Q: The target is the SdrD B-like domain-containing protein from Methanothrix sp.

Target sequence: ALNETVALNETAAEAEQGYTIEGVVFEDLDGNGVMNVNESGLANWTVNLEQSEGVVITSVNTAADGKFVFLNQLPGVYTIKEVLQAGWTLISPVDGKFTVEVINESVTHLEFANNQS

Starting minibinder sequence: DEELKELIIAELRVMQSFAKSKEQLEKLKEILEGKPGGEVIYEAALKVANGEEVDPEETYNKLAEVLKGKGKEAPIKALELIAKFMKALYLSQ

Folding the sequences together gives this model.
Amino acid sequence: ALNETVALNETAAEAEQGYTIEGVVFEDLDGNGVMNVNESGLANWTVNLEQSEGVVITSVNTAADGKFVFLNQLPGVYTIKEVLQAGWTLISPVDGKFTVEVINESVTHLEFANNQS
Amino acid sequence: DEELKELIIAELRVMQSFAKSKEQLEKLKEILEGKPGGEVIYEAALKVANGEEVDPEETYNKLAEVLKGKGKEAPIKALELIAKFMKALYLSQ
């Protein structure tokens, strides 16, 4: 089973009507803001999940392929922020964050594009 | 500030998605009682529950007017209040 699917099944069956927020942190070699087949995910990159103005709910580190997942989120408005590493430049999103509305479905394909400076 | 305004509008939008019936709202209105902006939030939810379309930006404008002079933390507290009420609506379904 896929990690995402297994986690959702266990959590949903036990207690929660929660949703998943997921995406990837990657090195954007050509500067177009989109993860191409030649572009690698960035492992061990910190991503914060925030609610309200600047209140961090939880943090995760990206996996070997650059993926991150926040499981079991109730509906609400969340801000997802990457923590830029030293020696790197933000490519997209411009301010290093996404603000999302979770209503009745999971949020996928949040992409943080970075390039070495 | 503009970022906080947009967050409040977004939270109102999400909250409105879960306002289903007057009965639901009456059970949960205590969350809003006595809170700055609570009446504005409740009125918006009630209109939606009655089948009206409500523009969350319009609700924000009413909220901002009520919160004038209530301190610089009042909009942040209102955002948290909306989120709390919204989660209660969701869990009550």
């Amino acid at each position: 089973a896929l990690n995402e699917t297994v986690a959702l099944n266990e959590t949903a069956a036990e207690a929660e009507q929660g949703y998943t927020i997921e995406g990837v942190v990657f090195e954007d070699l050509d500067g177009n803001g989109v993860m191409n087949v030649n572009e690698s995910g960035l492992a061990n990159w910190t991503v914060n999940l925030e609610q309200s103005e600047g209140v961090v709910i939880t943090s995760v580190n990206t996996a070997a392929d650059g993926k991150f997942v926040f499981l079991n989120q109730l509906p609400g408005v969340y801000t997802i922020k990457e923590v830029l590493q030293a020696g790197w430049t933000l490519i997209s999103p411009v301010d290093g964050k996404f603000t999302v509305e979770v209503i009745n479905e999971s949020v996928t394909h949040l992409e943080f594009a970075n390039n070495q400076s | 500030d503009e970022e906080l305004k947009e967050l409040i509008i977004a939270e109102l939008r999400v909250m409105q998605s879960f306002a289903k019936s007057k009965e639901q709202l009456e059970k949960l209105k205590e969350i809003l009682e006595g809170k700055p902006g609570g009446e504005v939030i409740y009125e918006a939810a009630l209109k939606v529950a009655n089948g009206e379309e409500v523009d969350p930006e319009e609700t924000y404008n009413k909220l901002a007017e009520v919160l004038k002079g209530k301190g610089k933390e009042a909009p942040i507290k209102a955002l948290e209040l909306i989120a709390k009420f919204m989660k209660a609506l969701y869990l009550s379904q």

A: All structures and binding changes described here are computational predictions, not experimental observations.

Q: What does the first round, Leu4Lys/Ile76Asn in the binder, do?

A: It is expected to hurt, so the starting design remains the reference, the best so far. Binder Leu4 in helix 1 and Ile76 in helix 5 only graze target Glu53. Lysine might suit that acid, but the variant cannot be placed reliably, leaving the cause unclear.

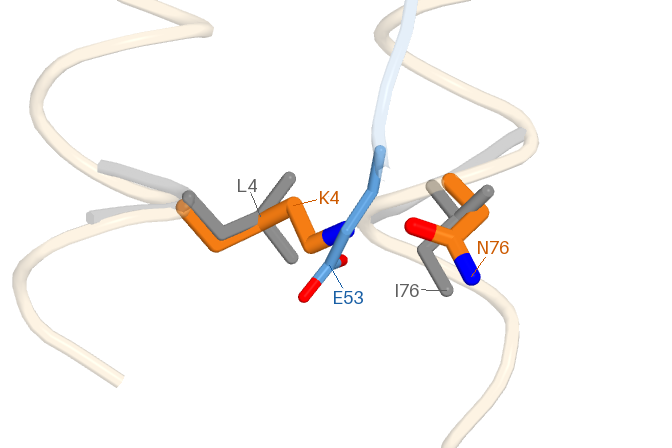
Leu4Lys/Ile76Asn overlaid on the reference pose near target Glu53, with old side chains gray, new ones orange and target residues blue. These views use one predicted model apiece and draw its polar contacts as dashes; the text counts only contacts that most of the models share.

Q: What about Glu11Asp/Val14Asn, both in helix 1?

A: Predicted affinity decreases sharply. Binder Glu11 rests against target Val77 and hydrogen-bonds to its backbone, while binder Val14 lies against target Glu101 and Ile103. The new contacts are uncertain, but aspartate may be too short for that bond, and asparagine too polar beside isoleucine.

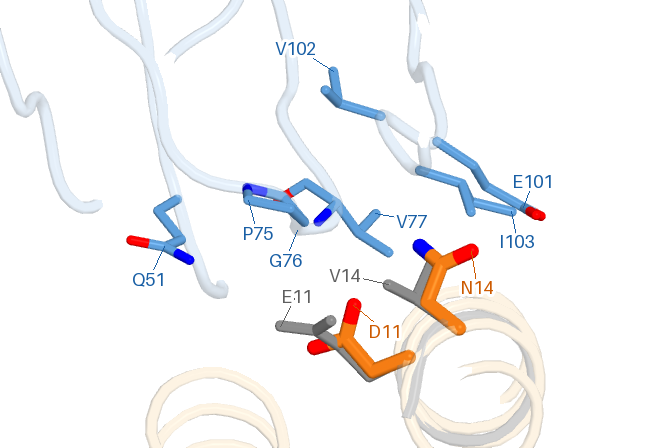
Glu11Asp/Val14Asn overlaid on the reference pose, with target Val77, Glu101 and Ile103.

Q: How does Ala10Ile/Lys87Leu fare?

A: It ranks far worse, with no dependable binding geometry. Binder Ala10 sits against target Val77 and Glu101, where isoleucine may not fit. Binder Lys87 touches target Leu74 and hydrogen-bonds to the backbone of target Pro75, a bond leucine's side chain cannot make.

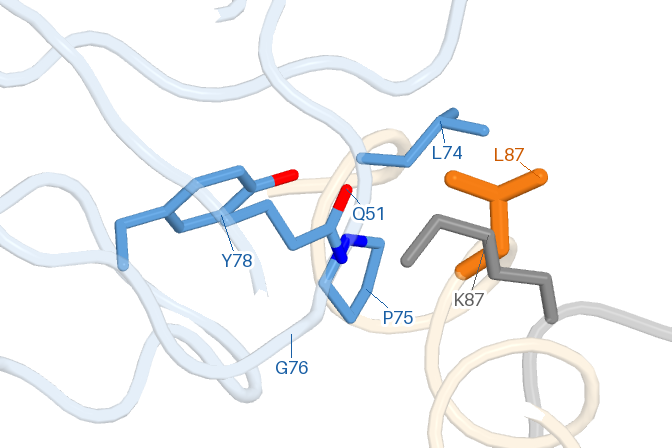
Lys87Leu superimposed on the reference beside target Leu74 and Pro75.

Q: And Ala10Arg/Leu79Phe?

A: Computed binding goes down steeply. Both mutations add bulk, at binder Ala10 against target Val77 and Glu101, and at binder Leu79 against target Ser52. Arginine could in principle pair with the glutamate, but no trustworthy arrangement emerges, perhaps because of crowding.

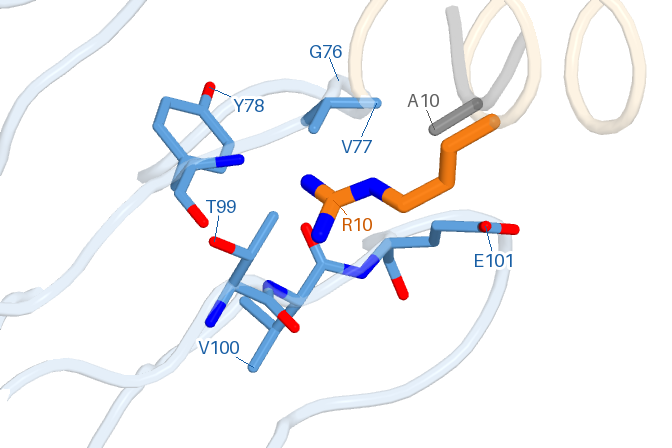
Ala10Arg laid over the reference near target Val77 and Glu101.

Q: What happens with Ala10Glu/Phe18Tyr?

A: The modelled interface deteriorates badly, and the binder's placement becomes uncertain. Glutamate would bring bulk and a like charge next to target Glu101. Tyrosine adds a hydroxyl where binder Phe18 meets the target's nonpolar Pro75 and Ile103. Either could be responsible.

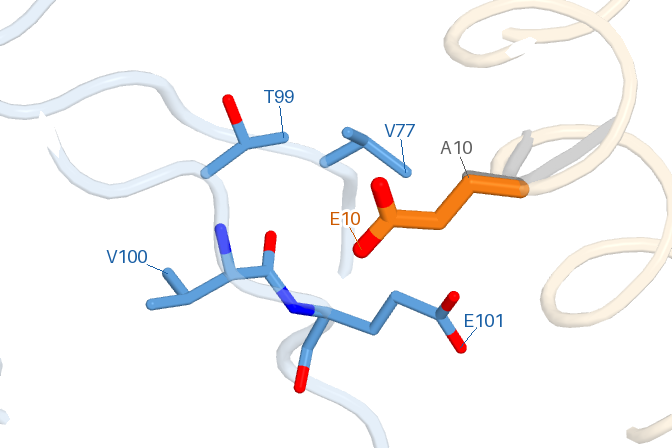
Ala10Glu overlaid on the reference pose, with target Val77, Thr99 and Glu101.

Q: What comes of Glu3Asp/Glu11Thr?

A: This pair is expected to hurt greatly. Binder Glu3 forms a salt bridge with target Lys97, and binder Glu11 reaches the backbone of target Val77. The shorter replacements may fall short of those partners, though there is no reliable complex to confirm it.

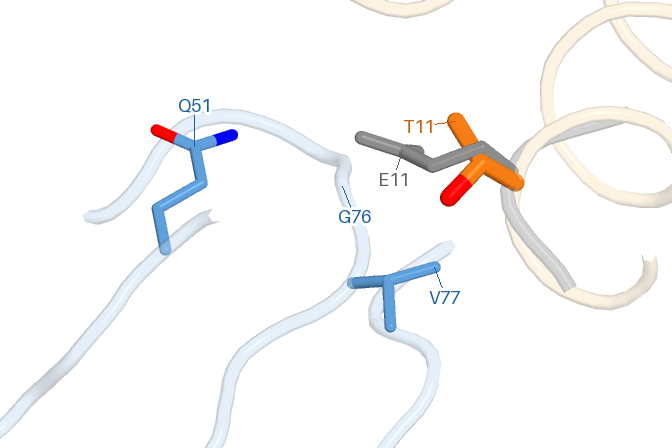
Glu11Thr superimposed on the reference near target Gly76 and Val77.

Q: And Met86Arg/Lys87Gln, in helix 5?

A: The variant ranks worse and has no settled position on the target. Binder Met86 lies against target Pro75, a nonpolar ring that probably suits arginine poorly. Glutamine may also substitute imperfectly for binder Lys87 along target Leu74 and Pro75.

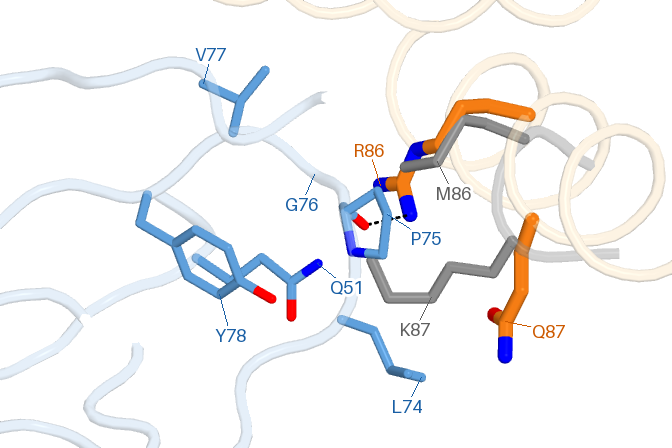
Met86Arg/Lys87Gln with target Leu74, Pro75 and Gly76.

Q: What does Ala10Leu/Glu11Phe do?

A: Predicted affinity decreases a great deal. Both binder positions originally touch target Val77, so hydrophobic replacements might seem suitable, yet no convincing fit appears. Leucine may be too large, and phenylalanine cannot accept the backbone hydrogen bond as glutamate does.

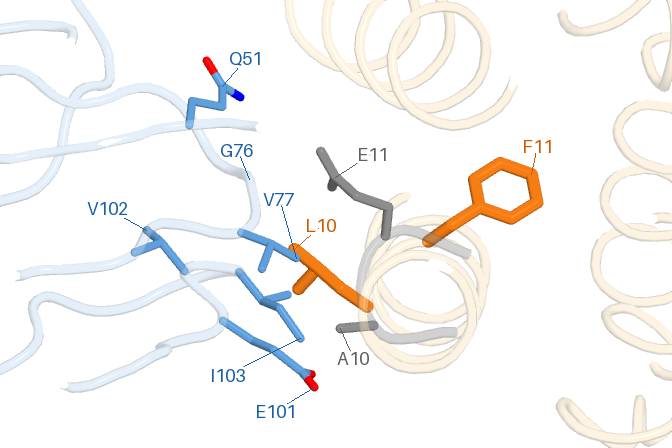
Ala10Leu/Glu11Phe laid over the reference beside target Val77 and Glu101.

Q: How about Leu4Phe/Tyr90Lys?

A: Computed binding goes down markedly, leaving the new contacts unknown. Binder Leu4 only brushes target Glu53, but binder Tyr90 lies against target Gln17, Leu74 and Pro75 and hydrogen-bonds to that glutamine's side chain and backbone. Losing the tyrosine is the likelier cause.

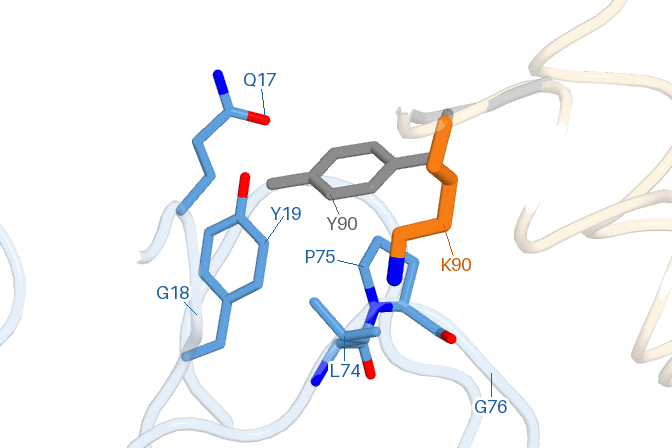
Tyr90Lys overlaid on the reference pose among target Gln17, Leu74 and Pro75.

Q: Where does Leu7Glu/Glu80Ser land?

A: It ranks far worse, without a credible bound arrangement. Binder Leu7 lightly touches target Ser52, Val77 and Thr99, and binder Glu80 skims the same serine. Such faint contacts explain little, although a charge at a partly buried leucine site could be costly.

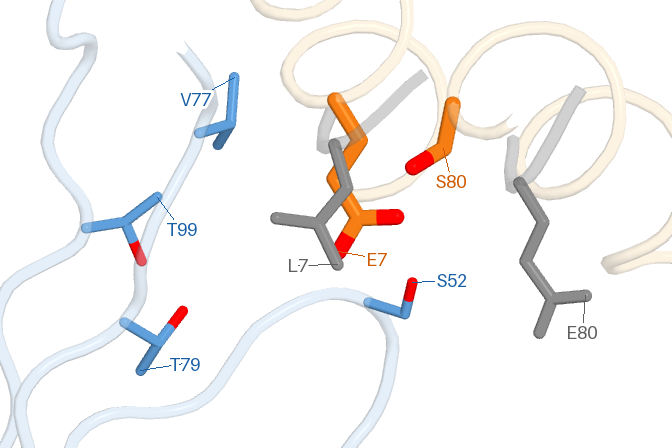
Leu7Glu/Glu80Ser superimposed on the reference near target Ser52, Val77 and Thr99.

Q: And Leu7Ile/Leu79Met?

A: The modelled interface deteriorates. Binder Ile7 grazes only target Val77, while binder Met79 keeps the contact with target Ser52. Elsewhere, binder Met86 shifts from target Pro75 to Gly76, and binder Glu3 replaces Asp1 near the like-charged target Glu53. Binder Glu11 also loses its hydrogen bond to the target backbone, which may explain the decline.

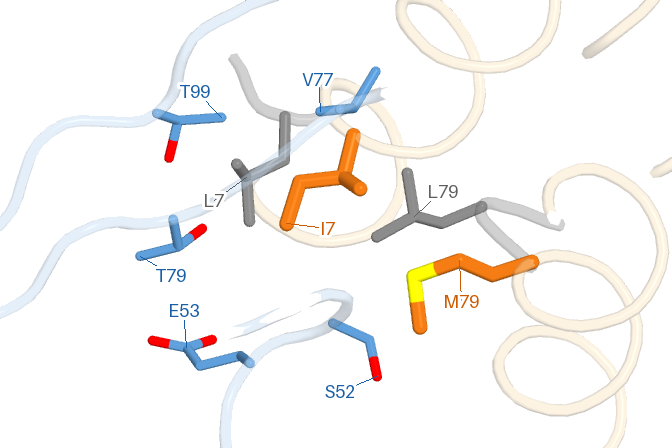
Leu7Ile/Leu79Met with target Ser52 and Val77.

Q: What is the effect of Glu11Leu/Tyr90Gln?

A: It is expected to hurt severely, and the docking becomes uncertain. Leucine cannot reproduce binder Glu11's hydrogen bond to target Val77. Glutamine can form hydrogen bonds, but lacks the ring that binder Tyr90 lays against target Leu74 and Pro75. Both losses may contribute.

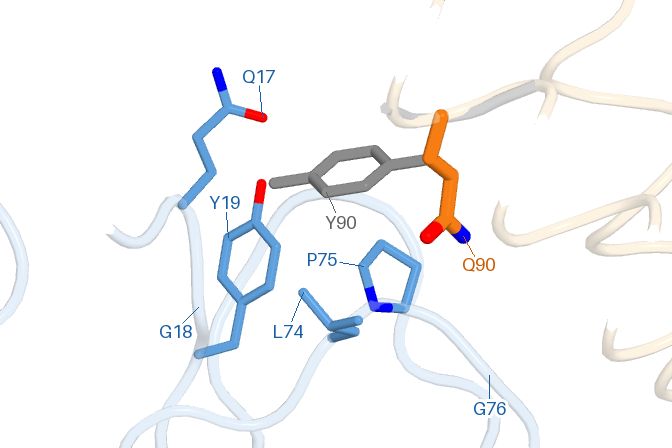
Tyr90Gln laid over the reference beside target Gln17, Leu74 and Pro75.

Q: What about Leu28Asn/Lys87Arg?

A: Predicted affinity increases, and this becomes the reference. Binder Arg87 keeps lysine's contacts with target Leu74 and Pro75 and adds hydrogen bonds to target Gln51 and Tyr78, though binder Leu79 slips off target Ser52. Arginine's broad guanidinium group can serve several partners, a plausible source of the gain. Binder position 28, in helix 2, has no persistent target contact before or after, but could act indirectly.

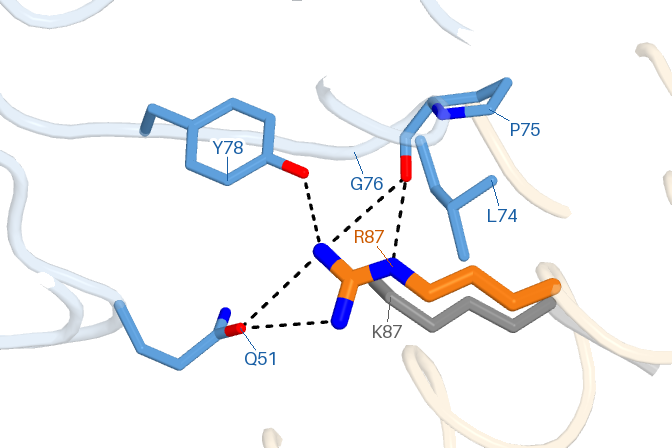
Lys87Arg with target Gln51, Leu74, Pro75 and Tyr78.

Q: On that background, how does Ser17Lys/Ala83Pro fare?

A: It ranks better, and both mutations carry forward. Binder Ser17 hardly reaches target Ile103, whereas lysine lies against it, probably using its long hydrocarbon stem. Binder Pro83 gives up alanine's faint contact with target Gln51, and binder Leu79 returns to target Ser52. Binder Glu3, which neared target Glu53 in the previous round, moves away. Proline often strains a helix, so its share is unclear.

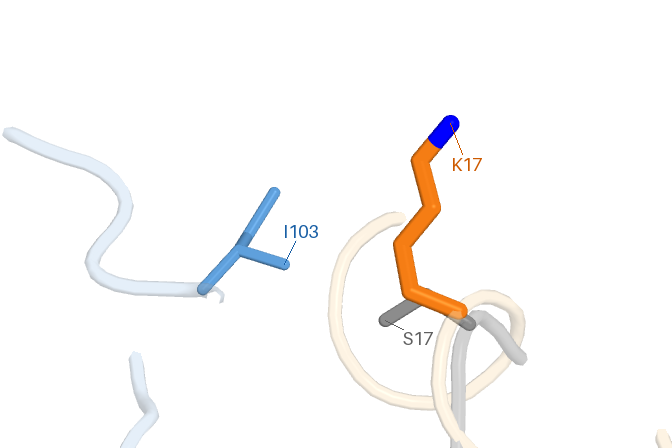
Ser17Lys beside target Ile103.

Q: What happens with Ile41Val/Arg87Gln?

A: Computed binding goes down sharply, and the contacts do not explain why. Like arginine in the current reference, binder Gln87 touches target Leu74 and hydrogen-bonds to target Tyr78 and the Pro75 backbone. Binder position 41, in helix 3, has no lasting target contact either way. The lost charge or altered internal packing might matter.

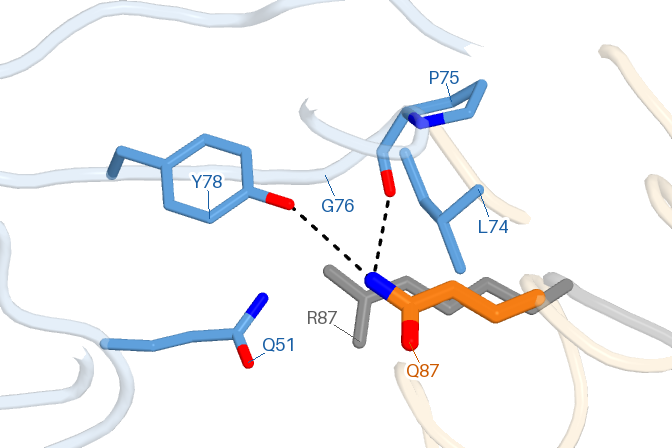
Arg87Gln with target Leu74, Pro75 and Tyr78.

Q: And Leu7Gln/Ala10Val?

A: The modelled interface deteriorates greatly. Of leucine's light contacts, binder Gln7 keeps only target Glu53, and binder Val10 touches target Val77 but no longer Glu101. Binder Val14 gains contact with target Val77, but the binder's Glu3 salt bridge and Glu11 hydrogen bond vanish, suggesting that helix 1 is displaced.

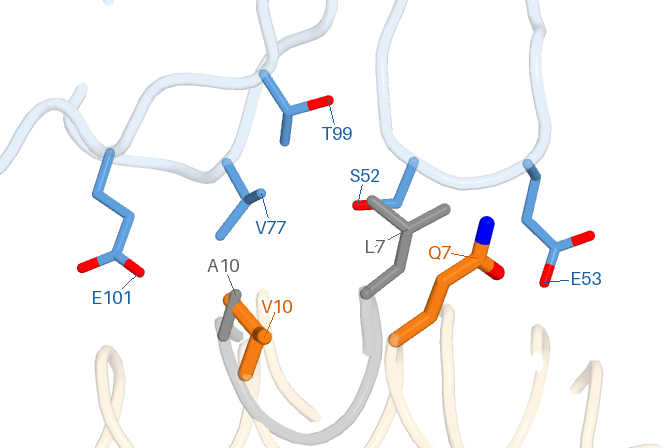
Leu7Gln/Ala10Val with target Glu53, Val77 and Glu101.

Q: What does Ala10Ile/Lys17Val do?

A: Predicted affinity decreases steeply. Binder Ile10 still meets target Val77 and Glu101, and binder Val17 still meets target Ile103. As in the previous round, binder Asp1 leaves the like-charged target Glu53, yet binder Glu11 loses its bond to the target backbone. Extra bulk at position 10 may prop the helix away.

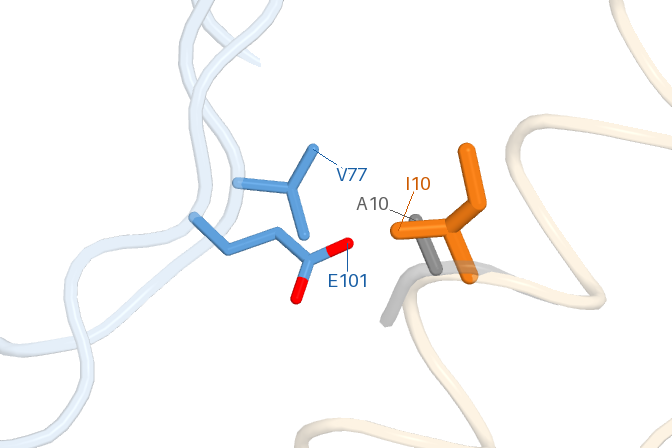
Ala10Ile beside target Val77 and Glu101.

Q: How about Pro75Leu/Met86Phe, in the binder's helix 5?

A: Computed binding goes up, giving a new reference. Binder Phe86 covers target Gly76 as well as Pro75, where methionine reached just the proline; a flat ring plausibly suits that stretch. Binder Leu75, like the proline it replaces, has no stable target contact, but may change how the helix sits. Binder Lys72 gains a salt bridge with target Glu53, and binder Glu80 now touches and hydrogen-bonds to target Ser52. Neither mutation can be credited alone.

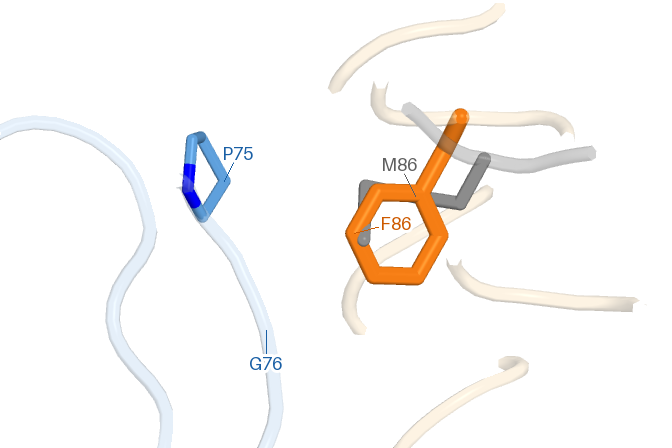
Met86Phe with target Pro75 and Gly76.

Q: And Glu11Leu/Phe86Ala?

A: That is expected to hurt greatly, so the reference stands. The variant cannot be positioned with confidence, but leucine would forfeit the hydrogen bond to target Val77, and alanine would probably leave target Pro75 and Gly76 less covered.

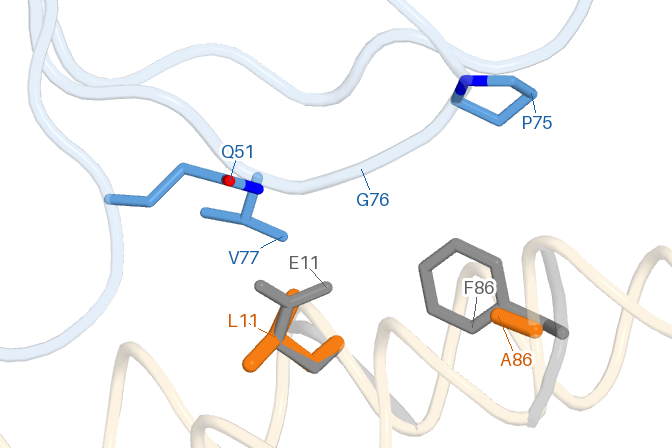
Glu11Leu/Phe86Ala overlaid on the reference pose near target Pro75, Gly76 and Val77.

Q: Which design is best overall?

A: The one carrying Ser17Lys/Leu28Asn/Pro75Leu/Ala83Pro/Met86Phe/Lys87Arg. It ranks far better than the start, and its interface is predicted with confidence.

Final sequence: DEELKELIIAELRVMQKFAKSKEQLEKNKEILEGKPGGEVIYEAALKVANGEEVDPEETYNKLAEVLKGKGKEALIKALELIPKFFRALYLSQ

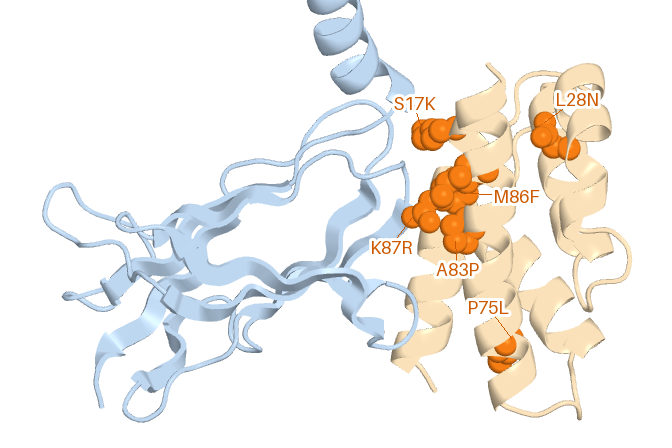
The final complex, with the target pale blue, the binder pale orange and side chains that differ from the start as orange spheres.

Q: What does this target want from a binder?

A: The predictions favor helices 1 and 5 gathered around the target's stretch from Leu74 to Tyr78. Since all mutations come in pairs, preferences at single positions are inferences.

On binder helix 1, they favor a small Ala10 against target Val77 and Glu101, and Glu11, long enough to accept a hydrogen bond from the target's Val77 backbone. Binder Val14, Lys17 and Phe18 supply hydrocarbon surface around target Ile103, while binder Glu3 and Arg13 pair with target Lys97 and Glu101.

On helix 5, they favor the binder's aromatic Phe86 and Tyr90 around target Pro75. In the final model, that tyrosine also touches target Gln17, Tyr19 and Leu74 and hydrogen-bonds to the target's Gly18 backbone. Binder Arg87 bonds to target Gln51, Tyr78 and the Pro75 backbone, and binder Lys72, Leu79 and Glu80 engage the target loop at Ser52 and Glu53.

The changes to avoid in the binder are enlarging Ala10, shortening Glu11 or making it hydrophobic, making Leu7 polar, putting glutamine or leucine at position 87, and removing the ring at 86 or 90. Every variant with one of these ranks worse in the predictions.